# A nanobody interface with a JAB domain-containing protein

The starting design is a 115-residue nanobody set against a JAB domain-containing protein from a Planctomycetota bacterium. Every structure and binding effect described here is inferred by computation, not observed in an experiment.

Target sequence, possibly one domain of the protein: MFSLYTPAIENLHRKRFTLRISQKDHDEMSVSAEAEHPEECCGLLFSGPENTEVVPMPNLQNQLHAENPETYKRDARTAYYMDARELERIRDEKQAGGMALAAIYHSHPEEKSYFSATDSEAAAPFGEPNLPGVAYLVYSVIDGKVADLKAFDWSGTEKRYTEVPLEIEDPGT

Starting nanobody: QVQLVESGGALVQPGGSLRLSCAASGFNIRNFITRWYRQAPGKEREWVAGMIPLGGGISYEDSVKGRFTISRDDARNTVYLQMNSLKPEDTAVYYCNVFTQDNYWGQGTQVTVSS

The two are predicted to dock like this:
């Protein structure tokens, strides 16, 4: 079983709404989420036939806020921003190695794991997924520790991102 | 000070063309998601076209595909909507939008397509 899903089958039908990640990937993303507290972390989860890979990404939100505070009113405590060119470069590199972008993760310091209106609009600015087949993982980090994790995926029926069941797989599976 | 100003709305006959402009000040529009919306009388505002920054994708609402073209002139800090083969159902106030994690709107420009 792949850590998340086989992209071609799951993208076509979404027969299963349960997202699966490995304990190893969960631990790696949790380290980032706790290390960046009280700021949001962000990054990428790739999946291939034999393996998965977590790629932490710099959160550029403080730089955007400092350069343009009237346009980017939030700092990294309440928002994240990944460089779109770097994301594309990494995705192309991983795709050449047989791995697909399966999820984007970020953290909510001192807040619950929800998919905000801002997150939704950034993920589907034109009413359809900007990154088809990519799920979103949101970590809640309370007092510097991961307190919760939720997964969100596009619902073709509801035309929006909805919470989906998430399972963290044991290393022996 | 962030400001968006639409212009170019007019009365045209069916089958005609218009080019709408959205001039931005206070920020560089090339760096942000830019969108056109429209609102017909008695209806909700609907998305029409959008552009991802920095060479990203362009997308259109189904009913305008092949007739409308969104574009950007970075030197003028302006986004355009070229509207061809206009139909009466395209009659609306057209709004420019920039999404930066917050939404910024212009005041709109009226397009009327009537015989």
């Amino acid at each position: 079983m792949f850590s998340l899903y086989t992209p071609a089958i799951e993208n076509l039908h979404r027969k299963r709404f349960t997202l699966r990640i490995s304990q190893k990937d969960h631990d790696e993303m949790s380290v980032s989420a706790e290390a960046e507290h009280p700021e949001e972390c962000c990054g990428l989860l790739f999946s291939g036939p034999e393996n998965t890979e977590v790629v932490p990404m710099p959160n550029l939100q403080n730089q955007l806020h400092a350069e343009n505070p009237e346009t980017y009113k939030r700092d990294a405590r309440t928002a994240y921003y990944m460089d779109a060119r770097e994301l594309e470069r990494i995705r192309d590199e991983k795709q050449a190695g047989g791995m697909a972008l399966a999820a984007i993760y970020h953290s909510h310091p001192e807040e619950k794991s929800y998919f905000s209106a801002t997150d939704s609009e950034a993920a589907a600015p034109f009413g359809e997924p900007n990154l088809p087949g990519v799920a979103y993982l949101v970590y809640s980090v309370i007092d510097g520790k991961v307190a919760d994790l939720k997964a969100f995926d596009w619902s073709g029926t509801e035309k929006r991102y909805t919470e989906v069941p998430l399972e963290i797989e044991d290393p022996g599976t | 000070q962030v400001q968006l100003v639409e212009s170019g709305g007019a009365l045209v006959q069916p089958g005609g063309s218009l080019r709408l402009s959205c001039a931005a000040s206070g920020f560089n529009i090339r760096n942000f998601i830019t969108r056109w919306y429209r609102q017909a009388p008695g209806k909700e505002r609907e998305w029409v076209a959008g552009m991802i920054p920095l060479g990203g994708g362009i997308s259109y609402e189904d009913s305008v595909k092949g007739r409308f073209t969104i574009s950007r002139d970075d030197a003028r800090n302006t986004v355009y909507l070229q509207m061809n083969s206009l139909k009466p159902e395209d009659t609306a106030v057209y709004y420019c939008n920039v999404f930066t994690q917050d939404n910024y709107w212009g005041q709109g420009t009226q397009v009327t397509v009537s015989s």

Numbering is sequential along each chain and follows no antibody scheme. The binder's Ile33, Arg35, Trp47, Ile52 and Ser59 gather around target Phe126, and Arg35 forms a salt bridge with target Glu121. The binder's CDR3 loop stretches from the target helix bearing Glu121 to the loop around Thr71. Each trial modifies the template, meaning the best design so far.

## CDR1 and the helix at target Glu67

Trial 1 makes the substitution Asn31Arg, and predicted affinity is higher. Binder Asn31 has no lasting contact, whereas the longer, positively charged arginine forms a salt bridge with target Glu67 and lies against Leu64. Its backbone also hydrogen-bonds to target Tyr81. These gains seem to outweigh contacts lost around target Glu70 and Thr71, and Arg31 enters the template.

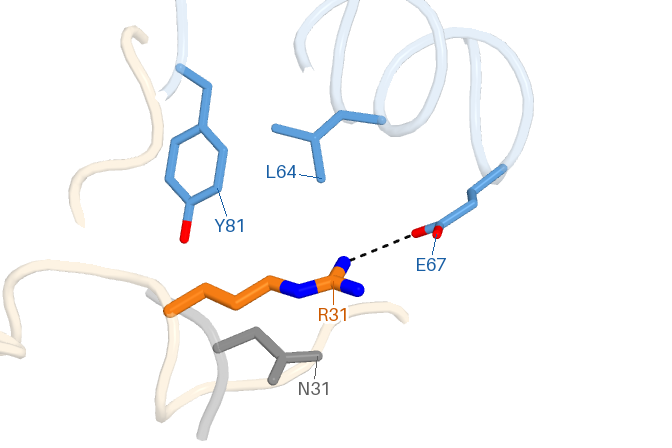
Asn31Arg beside Leu64, Glu67 and Tyr81, with the old side chain gray, the new one orange and target residues blue. Throughout, dashed lines are the polar contacts of just the one model drawn; the description keeps to bonds found in a majority of the models.

## The target loops around Phe126 and Thr71

Trial 2 pairs Ile52Thr in CDR2 with Thr100Ser in CDR3, and computed binding is about level. The smaller side chains still touch target Phe126 and Tyr72, respectively, although position 52 loses target Asn130. Modest trimming appears tolerated, and the template stays.

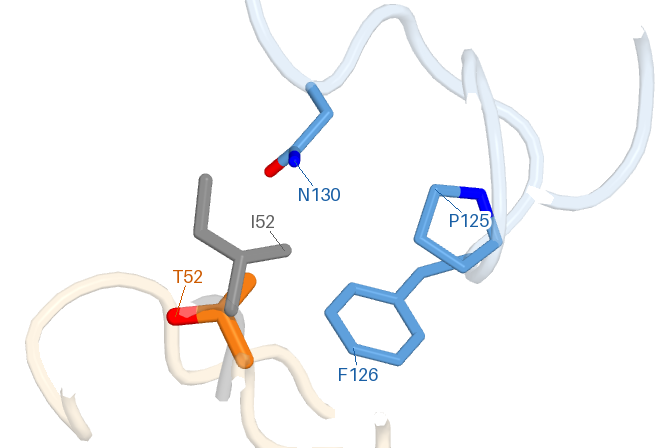
Ile52Thr near target Pro125, Phe126 and Asn130.

Trial 3 combines Gly55Asp in CDR2 with Tyr104Arg in CDR3, giving a far poorer predicted binder. In the template, Tyr104 rests on target Thr71 and hydrogen-bonds to its backbone, while Gly55 grazes target Glu88. The variant cannot be placed reliably. Losing the tyrosine or setting one acid beside another could each be responsible.

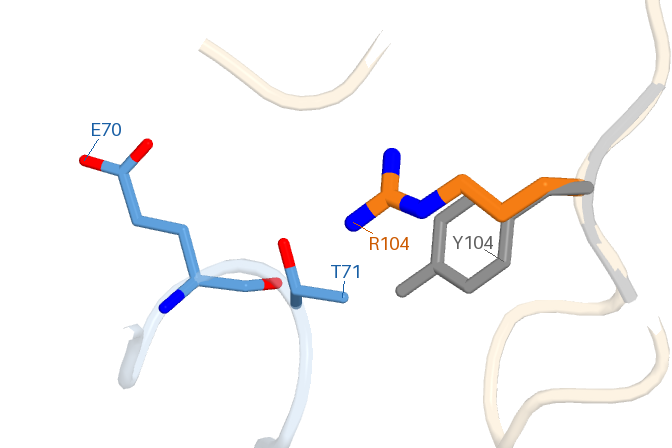
Tyr104Arg, overlaid on the template's pose, near target Glu70 and Thr71.

With Ile52Tyr, trial 4 leaves predicted affinity essentially unchanged. The ring keeps contact with target Phe126 and exchanges Asn130 for Pro125. Position 52 thus seems to accept larger as well as smaller residues, and the template keeps isoleucine.

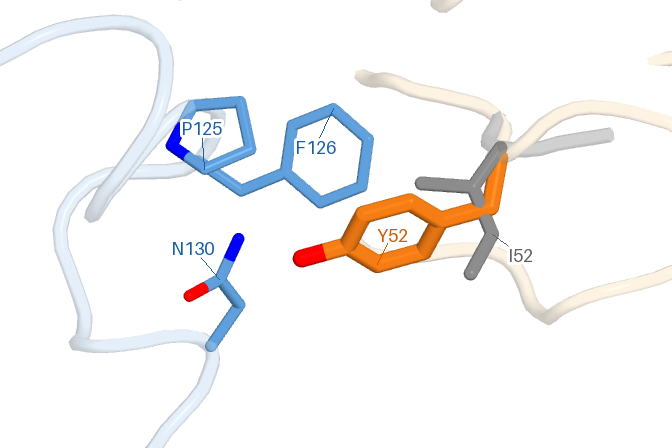
Ile52Tyr near target Pro125, Phe126 and Asn130, with the old binder overlaid on the new pose.

Trial 5 introduces Gly55Thr and Thr100Arg, and the modelled interaction gets much weaker. Thr55 presses on target Glu88, and Arg100 keeps target Tyr72 while adding a hydrogen bond to Tyr81. However, binder Arg31 loses target Leu64 and Tyr81, and binder Leu54 loses Glu88. The new contacts may displace more useful ones, though neither substitution can be singled out.

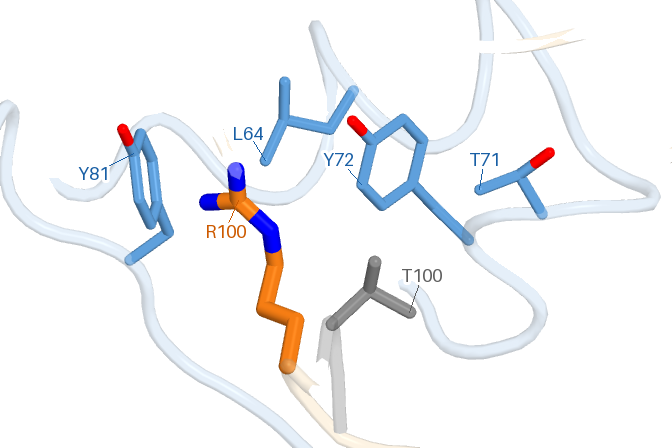
Thr100Arg among target Leu64, Thr71, Tyr72 and Tyr81.

Trial 6 tests Ile33Tyr in CDR1, and computed binding goes down sharply. Isoleucine fits against target Ala122, Pro125 and Phe126. Tyrosine gains a hydrogen bond to target Asn130 but gives up Ala122, and contacts shift as far away as target Asn68. The ring is probably too bulky for this spot.

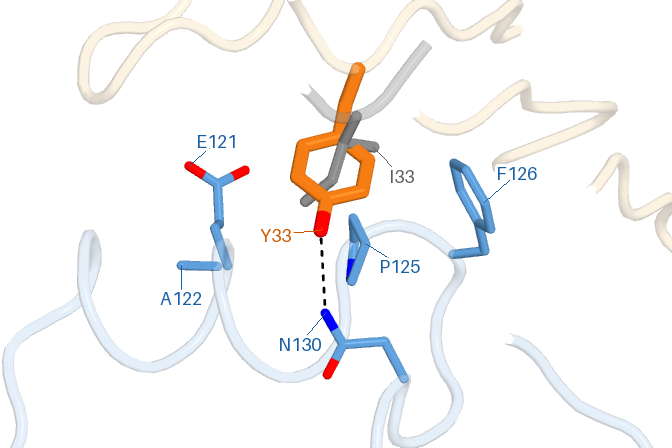
Ile33Tyr with target Glu121, Ala122, Pro125, Phe126 and Asn130.

## CDR3 aromatics and the base of CDR2

Trial 7, carrying Phe99Gln and Tyr104Ser, is far inferior by the score. The template's Phe99 lies on target Glu121 and Ala122, and its Tyr104 on Thr71. Smaller polar residues plausibly sacrifice that packing, but there is no trustworthy model of the complex to separate the effects.

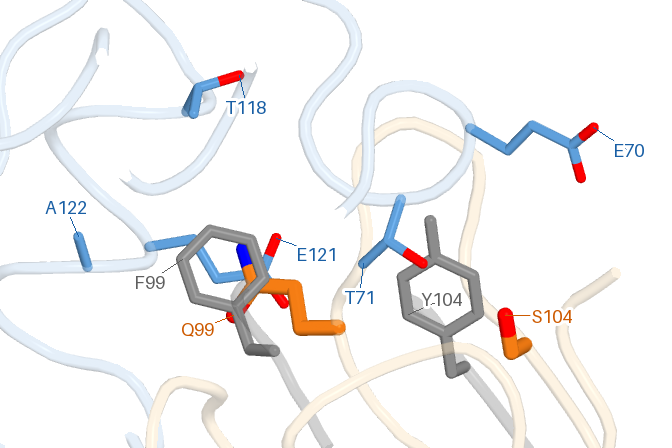
Phe99Gln and Tyr104Ser with target Glu70, Thr71, Thr118, Glu121 and Ala122.

Trial 8 joins Gly50Val to Ile52Thr, and predicted affinity is much lower. Binder Gly50 only brushes target Phe126, which Ile52 also touches. The variant has no dependable placement, but Thr52 is tolerated in trial 2, so suspicion falls on the valine.

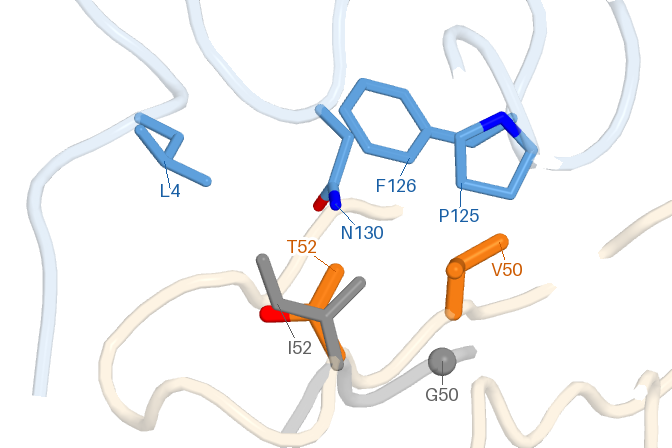
Gly50Val and Ile52Thr with target Leu4, Pro125, Phe126 and Asn130.

In trial 9, Arg31Gly and Phe99Trp make the modelled interaction weaker. Glycine forfeits the arginine's contacts, including the salt bridge to target Glu67. Tryptophan keeps the phenylalanine's partners and adds target Thr118, while binder Asn103 loses its hydrogen bond to Glu121. Given trial 1, removing Arg31 is a likely cost, and the effect of tryptophan remains unclear.

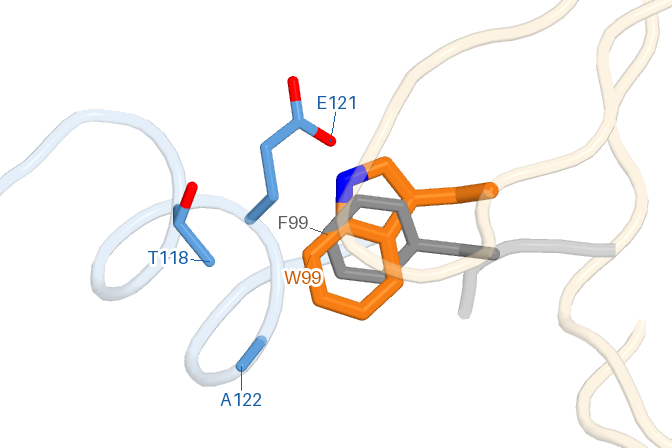
Phe99Trp beside target Thr118, Glu121 and Ala122.

Trial 10 makes Gly50Ile alone and yields a far poorer predicted binder. Again the complex cannot be modelled with confidence, but this time position 50 is isolated. Its faint contact with target Phe126 may understate its role: lacking a side chain, glycine probably leaves room that valine or isoleucine would fill.

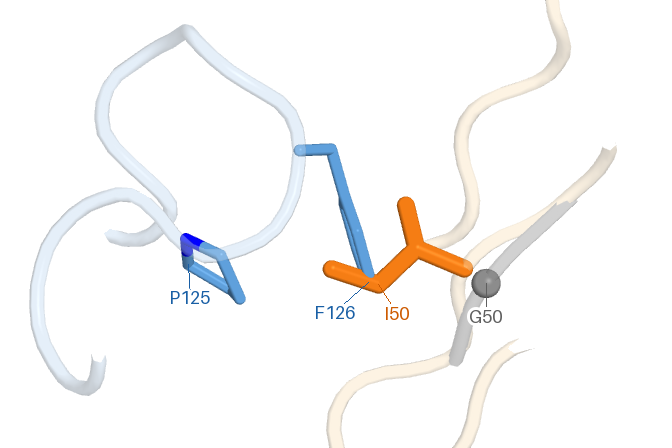
Gly50Ile, overlaid on the template's pose, near target Pro125 and Phe126.

## Around target Arg74 and Tyr80

Trial 11 brings together Gly26Ser in CDR1 and Gln101Asn in CDR3, and computed binding goes up. Ser26 retains the backbone hydrogen bond to target Asn68. Asn101 preserves the glutamine's contacts with target Gln61, Tyr80 and Thr118, adding packing on Ala79 and a hydrogen bond from its own backbone to Arg74. Binder Asp102 also forms a salt bridge with Arg74. The shorter amide may let CDR3 settle closer, though neither substitution is tested alone. Both join the template.

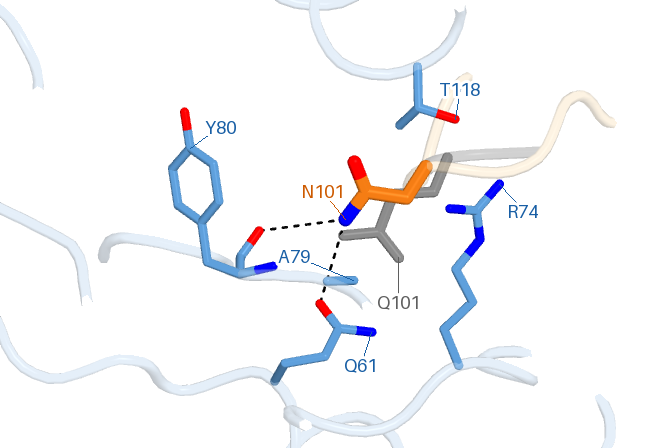
Gln101Asn among target Gln61, Arg74, Ala79, Tyr80 and Thr118.

## The target helices at Glu88 and Glu121

Trial 12 places Gly56Arg in CDR2, and the design is comparable by the score. Where glycine has no stable contact, arginine forms a salt bridge with target Glu88. An exposed ion pair may barely repay the cost of shedding water. The template keeps Gly56.

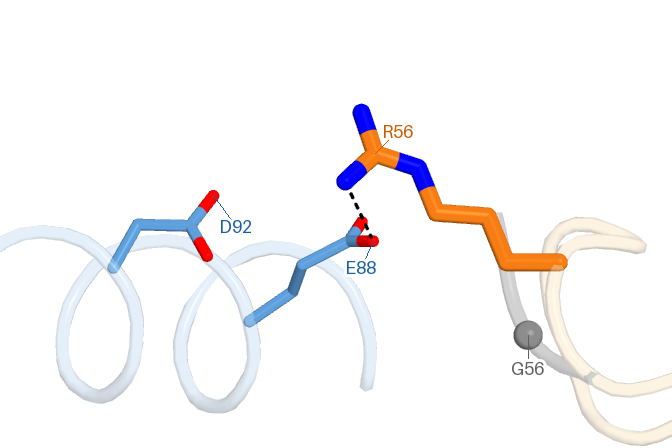
Gly56Arg near target Glu88 and Asp92.

Trial 13 couples Arg35Ile in CDR1 with Tyr104Arg, and predicted affinity is far lower. Isoleucine cannot reproduce the salt bridge from Arg35 to target Glu121, or its hydrogen bond to the backbone of Pro125. The tyrosine that bonds to target Thr71 is gone too. With no credible arrangement of the complex, either loss could be the cause.

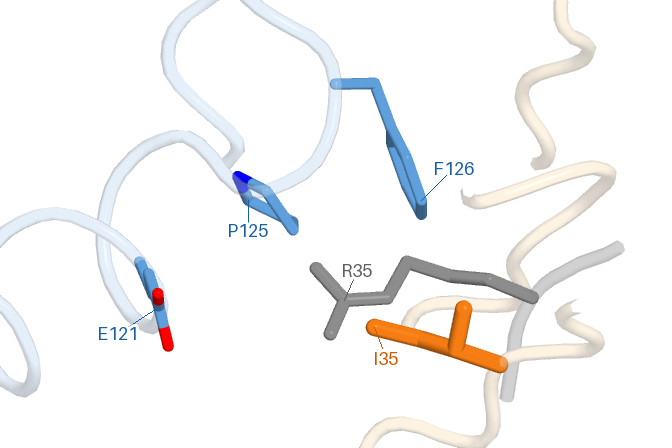
Arg35Ile with target Glu121, Pro125 and Phe126.

Trial 14 applies Arg30Phe in CDR1 and Ser59Leu in CDR2, and the modelled interaction gets much weaker. Phe30 removes a positive charge from beside target Arg85 but finds no steady partner, while Leu59 touches target Phe126 as serine does. The contacts do not explain this drop.

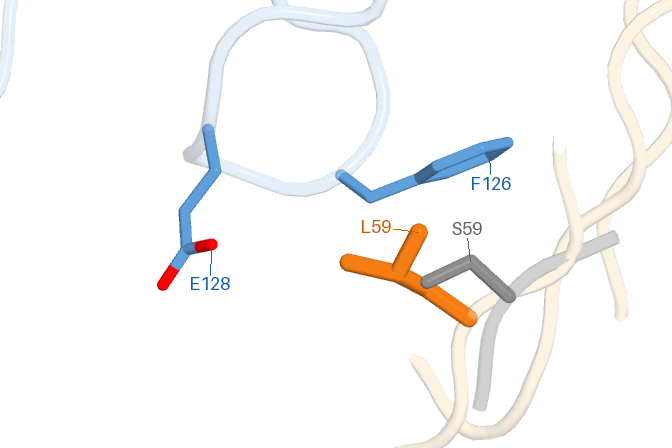
Ser59Leu near target Phe126 and Glu128.

Trial 15 combines Gly56Arg with Gly57Leu and produces a better predicted binder. Arg56 now forms salt bridges with both Glu88 and Asp92 of the target. Leu57 rests on target Asn130, whereas glycine only skims Phe126. Since Arg56 alone is neutral, leucine appears to make the difference, through its own packing or by positioning the arginine. Both are carried forward.

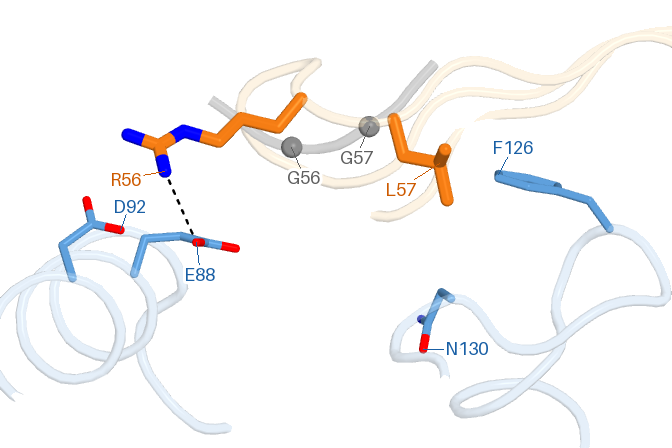
Gly56Arg and Gly57Leu with target Glu88, Asp92, Phe126 and Asn130.

Trial 16 tries Pro53Gln in CDR2, and computed binding goes down. Either residue touches target Ala84, although binder Ser26 loses contact with target Thr71. The local contacts explain little; proline's rigidity may help hold the loop in shape.

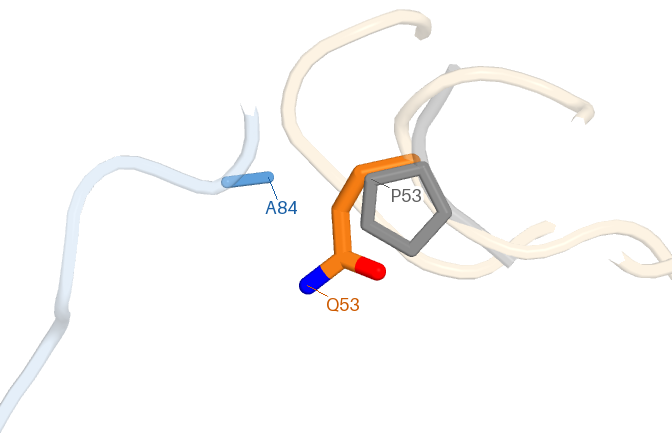
Pro53Gln beside target Ala84.

## What this target wants from a binder

The best design overall comes from trial 15. It carries Gly26Ser, Asn31Arg, Gly56Arg, Gly57Leu and Gln101Asn, its interface is modelled with confidence, and its predicted affinity is far higher than that of the starting design.

Final nanobody: QVQLVESGGALVQPGGSLRLSCAASSFNIRRFITRWYRQAPGKEREWVAGMIPLGRLISYEDSVKGRFTISRDDARNTVYLQMNSLKPEDTAVYYCNVFTNDNYWGQGTQVTVSS

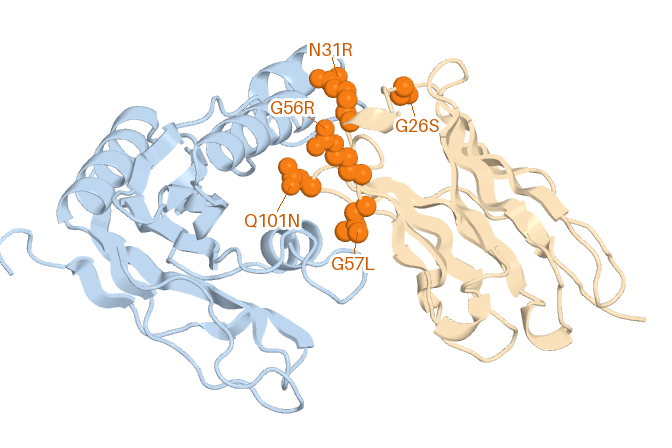
The final complex, with the target pale blue, the binder pale orange and side chains that differ from the start as orange spheres.

The predictions favor a close fit around target Phe126, with compact, hydrophobic Ile33 and no side chain at binder position 50, while position 52 is more forgiving. They favor binder arginines facing target acids: Arg31 at Glu67, Arg35 at Glu121, and Arg56, accompanied by Leu57, at Glu88 and Asp92. Rigid Pro53 is preferred, as is the short amide Asn101 together with Ser26.

They argue against branched residues at binder position 50 and tyrosine at 33. Keeping aromatic Phe99 and Tyr104 also looks prudent, as does retaining Arg30, Arg35, Gly55 and Ser59, although that evidence comes only from paired substitutions. In these models, an added contact is most promising when it leaves the existing fit largely intact.